# Shaping a minibinder against a Campylobacter DUF1566 protein

A phenylalanine, following two consecutive prolines in a loop, is the landmark of this site on a DUF1566 domain-containing protein from Campylobacter concisus. Charged side chains lie around it, and the binder is a helical miniprotein of 94 residues.

Target sequence: MEVVRDNIYKLMWQDGDLPPFRMYYDKAVQYCENLNFAGFDDWRLPTVNELLSIIDYSKYSSAMNLAFKYADIPSGKYWSSTKSADDSSDVWVVDFDNGEDFRYSVSSHKGLVRCVRQY

Starting binder: MKKFNDPYQLYLLPKFEKVAKEWAKILNRIFKKLNVSEEEQKELIKTFRFRFRNIAERAIEEGESEKEIEKKLKKDFERFARQIIKHYYEEKNQ

Co-folded model of the target and the binder:
Amino acid sequence: MEVVRDNIYKLMWQDGDLPPFRMYYDKAVQYCENLNFAGFDDWRLPTVNELLSIIDYSKYSSAMNLAFKYADIPSGKYWSSTKSADDSSDVWVVDFDNGEDFRYSVSSHKGLVRCVRQY
Amino acid sequence: MKKFNDPYQLYLLPKFEKVAKEWAKILNRIFKKLNVSEEEQKELIKTFRFRFRNIAERAIEEGESEKEIEKKLKKDFERFARQIIKHYYEEKNQ
């Protein structure tokens, strides 16, 4: 089972057995909360800033370099846990194609999921 | 086999390319049964192809036998298909 460690922010990222399908927000939250992976059960959806941090590759340690194989998961739009300040029914999403963030309505859109934990 | 000076080593094992095509046909039948949208089908096939190629290339680089590579590919495919079936079956019935 594979994980990626960010020793600067003390984050551990799921990098194995990722769901290959998009899902609605509530299911994405539940997926991470119910995930038992690599011997841990305290996984959660990442914040928008945490997702953005793994796109800015030059800022992170060599451990990050080894495990994020963007080619294993096609680029796509990933849910974050960060709610929009304007509307709590909207959530920030990060597009791994171009590194941009947008807002999705939790009722209208499906997104990919990659879980993280604090260690 | 342990020396990967030749960038076309994967295609030197045409059996794996044939297996990938056969398993993509199985996925297409699953998608049809579960009414997976065309957009999602294209994304899932792309993901399957990337996983298949990465597993095979890594196993070849590590010098694994053809049988061990097939075992890894089959194990990953079964998990991939199971995740898809479970997810879309639940979506279809809700």
């Amino acid at each position: 089972m594979e994980v990626v460690r960010d020793n600067i922010y003390k984050l551990m990222w799921q990098d194995g057995d990722l769901p290959p399908f998009r899902m609605y927000y509530d299911k994405a939250v539940q997926y991470c909360e119910n995930l038992n992976f690599a011997g841990f059960d305290d996984w959660r959806l990442p914040t928008v800033n945490e997702l953005l941090s793994i796109i800015d590759y030059s800022k992170y340690s060599s451990a990050m370099n080894l495990a994020f194989k963007y080619a294993d998961i096609p680029s796509g739009k990933y849910w974050s846990s960060t709610k929009s300040a304007d509307d709590s029914s909207d959530v920030w999403v990060v597009d791994f194609d171009n590194g941009e963030d947008f807002r999705y309505s939790v009722s209208s859109h499906k997104g990919l999921v990659r879980c993280v934990r604090q260690y | 086999m342990k020396k990967f000076n030749d960038p076309y080593q994967l295609y030197l094992l045409p059996k794996f390319e044939k297996v990938a095509k056969e398993w993509a046909k199985i996925l297409n039948r699953i998608f049809k049964k579960l009414n997976v949208s065309e957009e999602e089908q294209k994304e899932l096939i792309k993901t399957f192809r990337f996983r298949f190629r990465n597993i095979a290339e890594r196993a070849i680089e590590e010098g694994e036998s053809e049988k061990e590579i097939e075992k890894k590919l089959k194990k990953d495919f079964e998990r991939f298909a199971r995740q898809i079936i479970k997810h879309y079956y639940e979506e279809k019935n809700q």

The structures are predictions, and effects on binding are computed from their interfaces rather than measured.

The landmark is target F21, preceded by P19 and P20. At the start, binder L44, F80 and Q83 rest against P20, while H87 and Y88 meet F21. Binder E39 and E43 pair with target R22, binder E40 and E91 with target K110, and binder R79 with target D17. Each mutant is made from the best design so far and compared with it.

## 1. R58V

On this prediction, R58V would make binding weaker. R58, in the binder's second helix, lies near target K69, so valine might be expected to relieve repulsion between positive charges. Yet the mutant has no reliably modelled placement on the target, and the old contact does not explain why. The starting design stays.

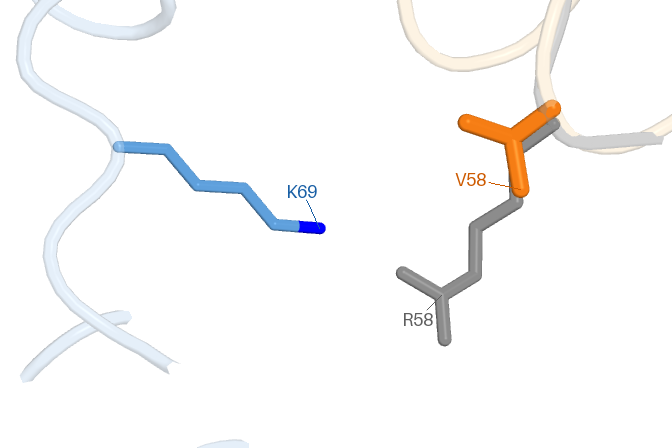
R58V laid onto the earlier pose near target K69, with the old side chain gray, the new one orange and target residues blue. These views use one predicted model apiece and draw its polar contacts as dashes; some don't hold up in repeat predictions, and the text doesn't count them.

## 2. E39N/E40H/H87Q

With E39N/E40H/H87Q, predicted affinity declines from the starting design. The glutamates of helix 2 lose the charges that pair with target R22 and K110, and helix 3 loses the ring that lies against target F21. No dependable pose emerges. Any of these losses could matter, and the edits are dropped together.

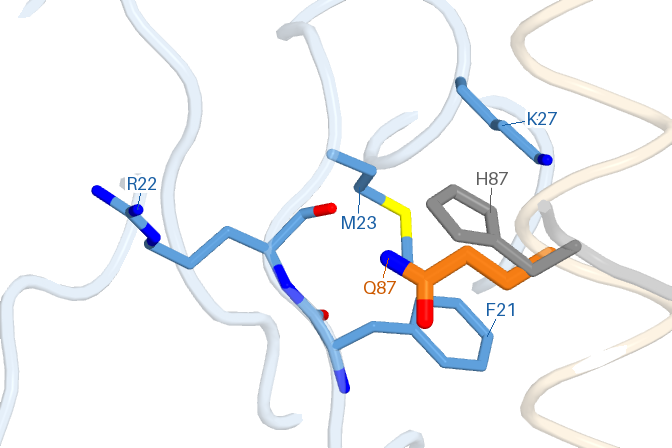
H87Q laid onto the earlier pose, with target F21, R22, M23 and K27.

## 3. E91K

It seems that E91K, placed in the best design so far, is unfavorable to predicted binding. E91, near the end of binder helix 3, forms a salt bridge with target K110. Lysine would turn that attraction into repulsion, a plausible reason why the complex can no longer be modelled with confidence. Glutamate stays.

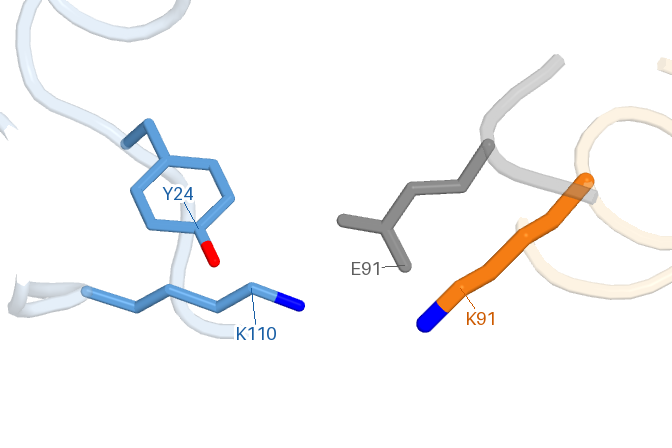
E91K, shown with target Y24 and K110.

## 4. H87Y

Predicted binding to the target under H87Y is impaired. Binder H87 lies against target F21. Tyrosine is also aromatic, but it is longer and lacks the ring nitrogens, so it may not fit the same space. The mutant's pose is too uncertain to check this, and histidine is kept.

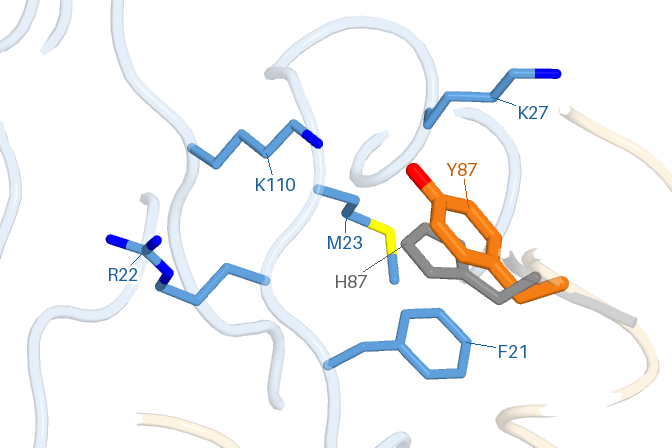
H87Y among target F21, R22, M23, K27 and K110.

## 5. F50M/R58V/Q83M

Against the target, F50M/R58V/Q83M makes for a better binder in the prediction. In helix 2, position 50 moves from target D72 and P74 to I73, and V58 removes the positive charge near target K69 without making a lasting contact itself. In helix 3, M83 keeps the contact with target P20, now through a nonpolar side chain. Binder E40 loses its salt bridge to target K110.

Methionine's flexibility may suit these uneven loops, but no single edit can take the credit. Notice that R58V, unfavorable alone, belongs to a favorable combination. This mutant becomes the best design so far.

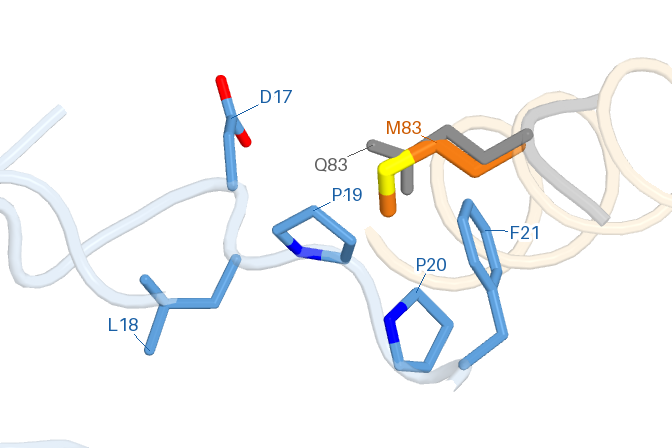
Q83M beside the target stretch from D17 to F21.

## 6. R51K/I55T/Y88N

On this prediction, R51K/I55T/Y88N would leave binding about the same. The pose shifts. Where binder R51 rests on target I73, K51 hydrogen-bonds to the backbone of A71 and lies against A71, D72 and P74. T55 newly reaches target Y70, while position 88 only grazes F21 with either side chain.

Elsewhere, binder E40 meets target F21 and takes over the R22 salt bridge from E43, and binder M50 leaves I73. Gains and losses appear to balance, and the edits are not carried forward.

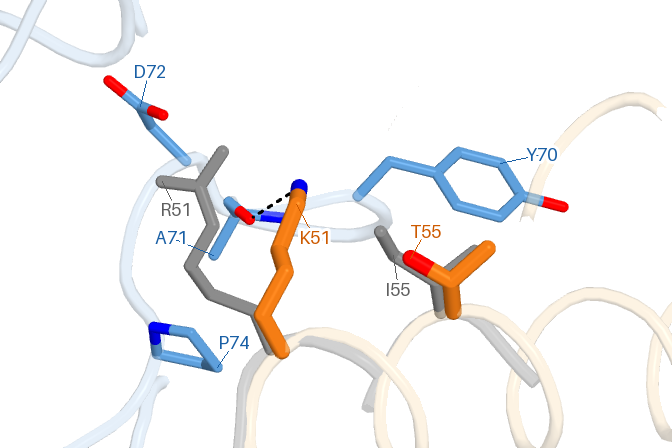
R51K and I55T near target Y70, A71, D72 and P74, with the old binder laid onto the new pose.

## 7. E43D

With E43D, expected affinity falls below that of the best design so far. Both acids at this helix 2 position form a salt bridge with target R22, and the mutant even restores the pairing of binder E40 with target K110. Aspartate's shorter reach may strain the geometry, but the contacts alone do not explain the decline. E43 remains.

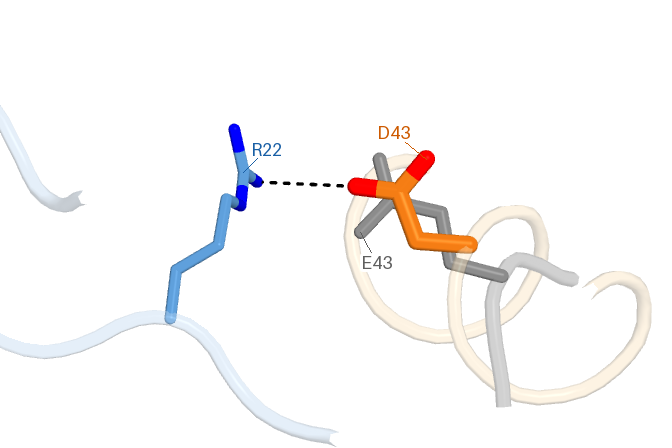
E43D with target R22.

## 8. K21E

It seems that K21E, placed in the best design so far, is favorable to predicted binding. This is the binder's position 21, in helix 1, and neither side chain holds a contact with the target. The only contact change is that binder M50 leaves target I73. Charge reversal might act on the binder's own fold or its overall electrostatics, but the cause is unresolved. K21E is carried forward.

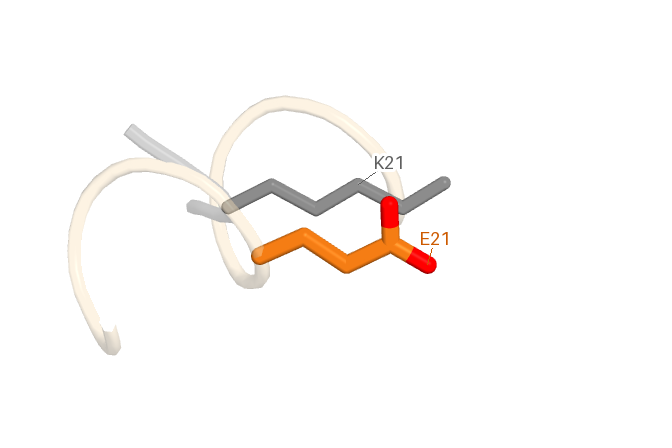
K21E, with no target residue close enough to be drawn.

## 9. A20I

Computed binding to the target under A20I is greatly improved. Binder position 20 also lies in helix 1, with no sustained target contact before or after. The changes appear elsewhere: binder V58 settles against target Y70, and M83 leaves target P20.

A larger hydrophobic side chain may alter how the helices sit together, and so how they meet the target. That is an inference, since there is no direct contact to explain the gain. This mutant becomes the best design so far.

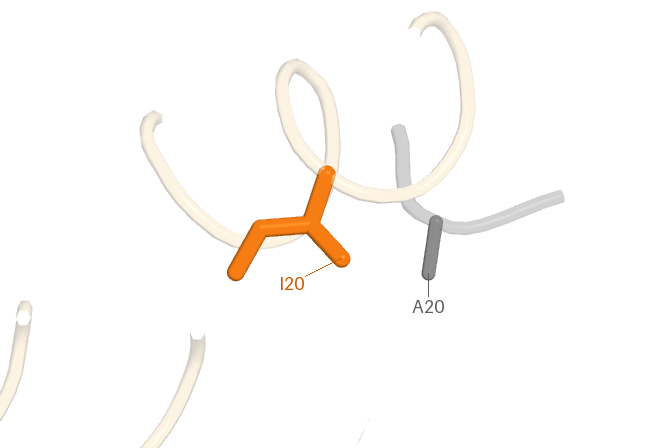
A20I, with no target residue near enough to appear.

## 10. K2G

Against the target, K2G makes for an essentially unchanged binder in the model. Position 2 lies in the loop at the binder's N-terminus, and neither lysine nor glycine engages the target. Indifference is reasonable at such a position, and the edit is not kept.

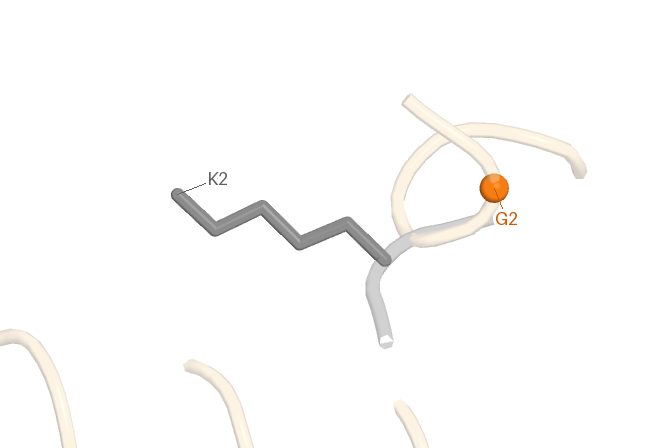
K2G, with the old binder laid onto the new pose and no target residue close enough to draw.

## 11. R51E/I55T/Y88N

On this prediction, R51E/I55T/Y88N would make binding much weaker. In the best design so far, binder R51 now lies against target L18, hydrogen-bonds to its backbone and forms a salt bridge with D72. Binder I55 grazes target Y70, and Y88 rests on F21. The mutant has no trustworthy pose.

Glutamate cannot donate that hydrogen bond and would repel D72. Mutant 6 tolerates I55T/Y88N alongside a positive residue at 51, which casts suspicion on R51E, although the background differs. None of the edits is retained.

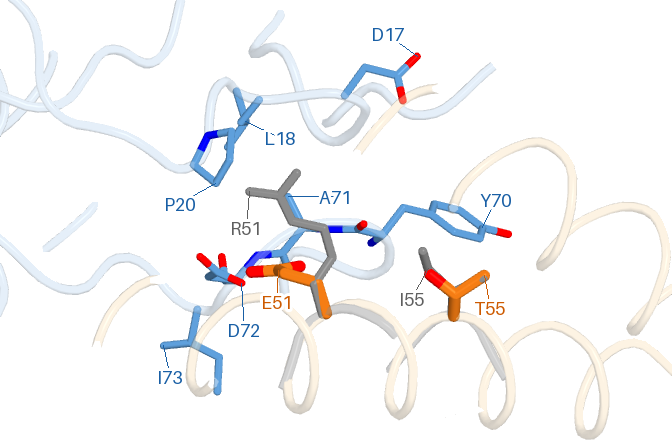
R51E and I55T laid onto the earlier pose, with target residues including L18, Y70 and D72.

## 12. R51Q/I55A/F80Y

With R51Q/I55A/F80Y, predicted affinity drops far below that of the best design so far. Neither Q51 nor A55 keeps hold of the target, while Y80 lies against target P20 as phenylalanine does. Binder R79 loses its packing against target D17, M83 leaves F21, and D76 moves away from the like-charged D17.

Losing the arginine's links to L18 and D72 is a likely cause, though the combined edits prevent a firm assignment. All are discarded.

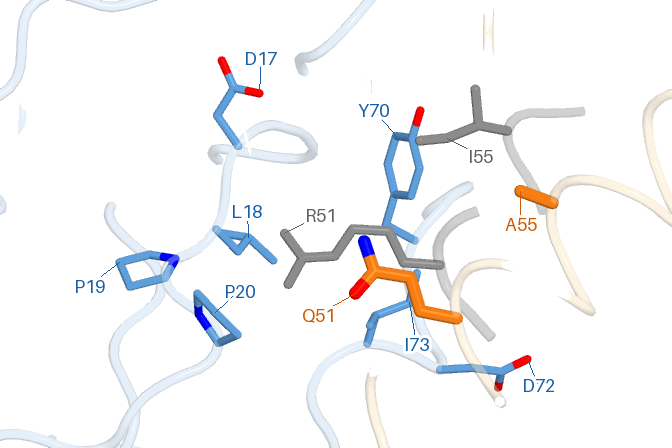
R51Q and I55A, with target residues including L18, P20, Y70 and D72.

## 13. M83R

It seems that M83R, placed in the best design so far, is strongly unfavorable to predicted binding. Binder M83 spreads across target D17, L18, P19 and F21. Arginine exchanges that packing for a salt bridge to D17 and a hydrogen bond to its backbone. Binder E40 regains target K110, E43 adds packing against R22, and D76 moves away from D17.

These changes look attractive, but apparently do not compensate for a bulky, charged group that no longer lies against the largely nonpolar patch. Methionine stays.

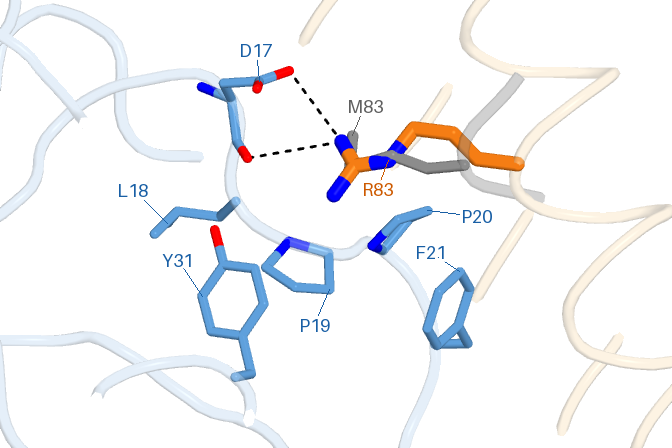
M83R, with target D17, L18, P19, P20, F21 and Y31.

## 14. R51M

Modelled binding to the target under R51M is severely impaired. Methionine lies against target Y70 and I73, giving up the arginine's hydrogen bond to the L18 backbone and its salt bridge to D72. Binder V58 leaves Y70, M83 leaves F21, and D76 draws away from D17.

This single edit isolates position 51. A long side chain is evidently not enough: the positive, hydrogen-bonding tip seems to hold the surrounding interface in place. R51 is kept.

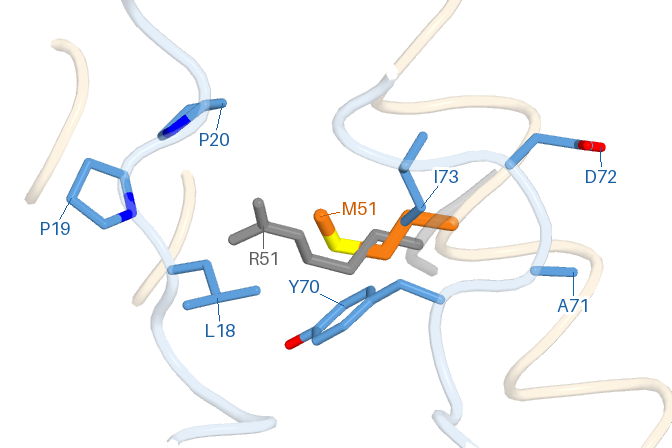
R51M, with target residues including L18, Y70, D72 and I73.

## 15. M83Q

Against the target, M83Q makes for a binder of about the same predicted strength. Glutamine, the starting residue here, gives up some of methionine's packing but keeps target F21 and hydrogen-bonds to the backbone of D17.

Compare arginine, which also bonds to that backbone but loses F21. The position seems to suit a neutral side chain of about methionine's size that stays against the ring. The best design so far keeps M83.

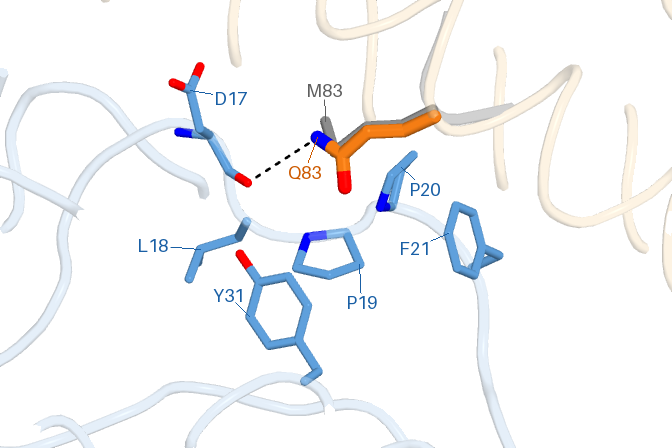
M83Q, with the target stretch from D17 to F21, and Y31.

## 16. R79S

On this prediction, R79S would make little difference to binding. R79, in binder helix 3, lies against target D17 and forms a salt bridge with it. Serine replaces both with a hydrogen bond to the same residue. A small polar partner appears sufficient here, but with no gain the edit is not adopted.

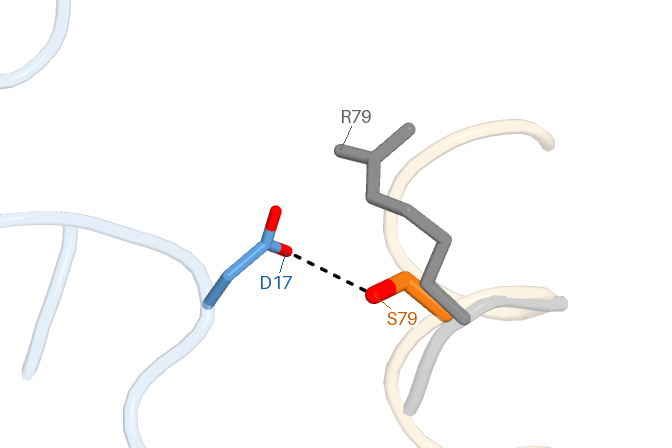
R79S with target D17.

## 17. E40I

With E40I, predicted affinity declines from the best design so far. E40, in binder helix 2, only brushes target R22. Isoleucine makes no lasting contact, although binder M50 regains target I73. An acid may suit the neighborhood of target R22 and K110 even without a fixed salt bridge, but the contacts do not settle this. E40 stays.

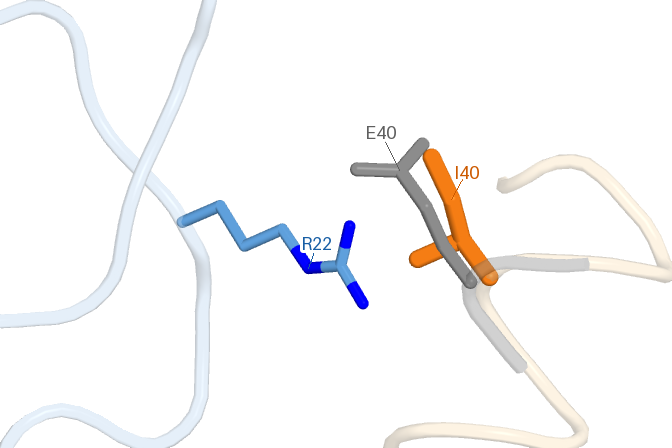
E40I with target R22.

## What this target wants from a binder

The best design overall is mutant 9, which carries A20I/K21E/F50M/R58V/Q83M. It is predicted to bind far better than the starting design, with a confidently modelled interface.

Final binder: MKKFNDPYQLYLLPKFEKVIEEWAKILNRIFKKLNVSEEEQKELIKTFRMRFRNIAEVAIEEGESEKEIEKKLKKDFERFARMIIKHYYEEKNQ

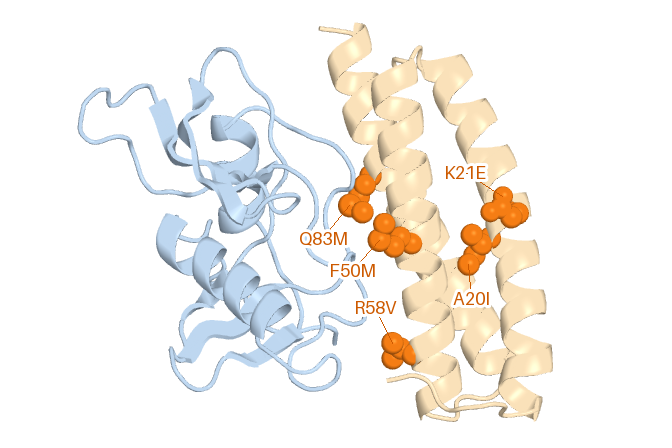
The whole final complex, with the target pale blue, the binder pale orange and side chains that differ from the start as orange spheres.

The predictions favor nonpolar and aromatic cover for the target's P20 and F21. Binder L44, T47, F80 and I84 meet P20, while L44, M83, H87 and Y88 meet F21. Position 83 accepts methionine or glutamine. Position 87 favors histidine over tyrosine, and in the final model it also hydrogen-bonds to target K27.

Beside this patch, they favor arginine at binder position 51, linking the target's L18 backbone to D72. Lysine is tolerated only as tested, with other edits in an earlier design. Binder V58 covers target Y70, and position 79 can meet target D17 with arginine or serine.

Around the rim, glutamates answer the target's positive charges: binder E43 pairs with R22, E62 with K69, E90 with K27 and E91 with K110. Of these, only E43 and E91 are tested by edits. Away from the interface, the predictions favor I20 and E21 in binder helix 1.

They disfavor removing the positive charge at binder position 51, introducing one at 83 or 91, shortening E43, and replacing E40 with isoleucine. An added salt bridge does not by itself mean stronger predicted binding, so judge each edit by what happens to the whole interface.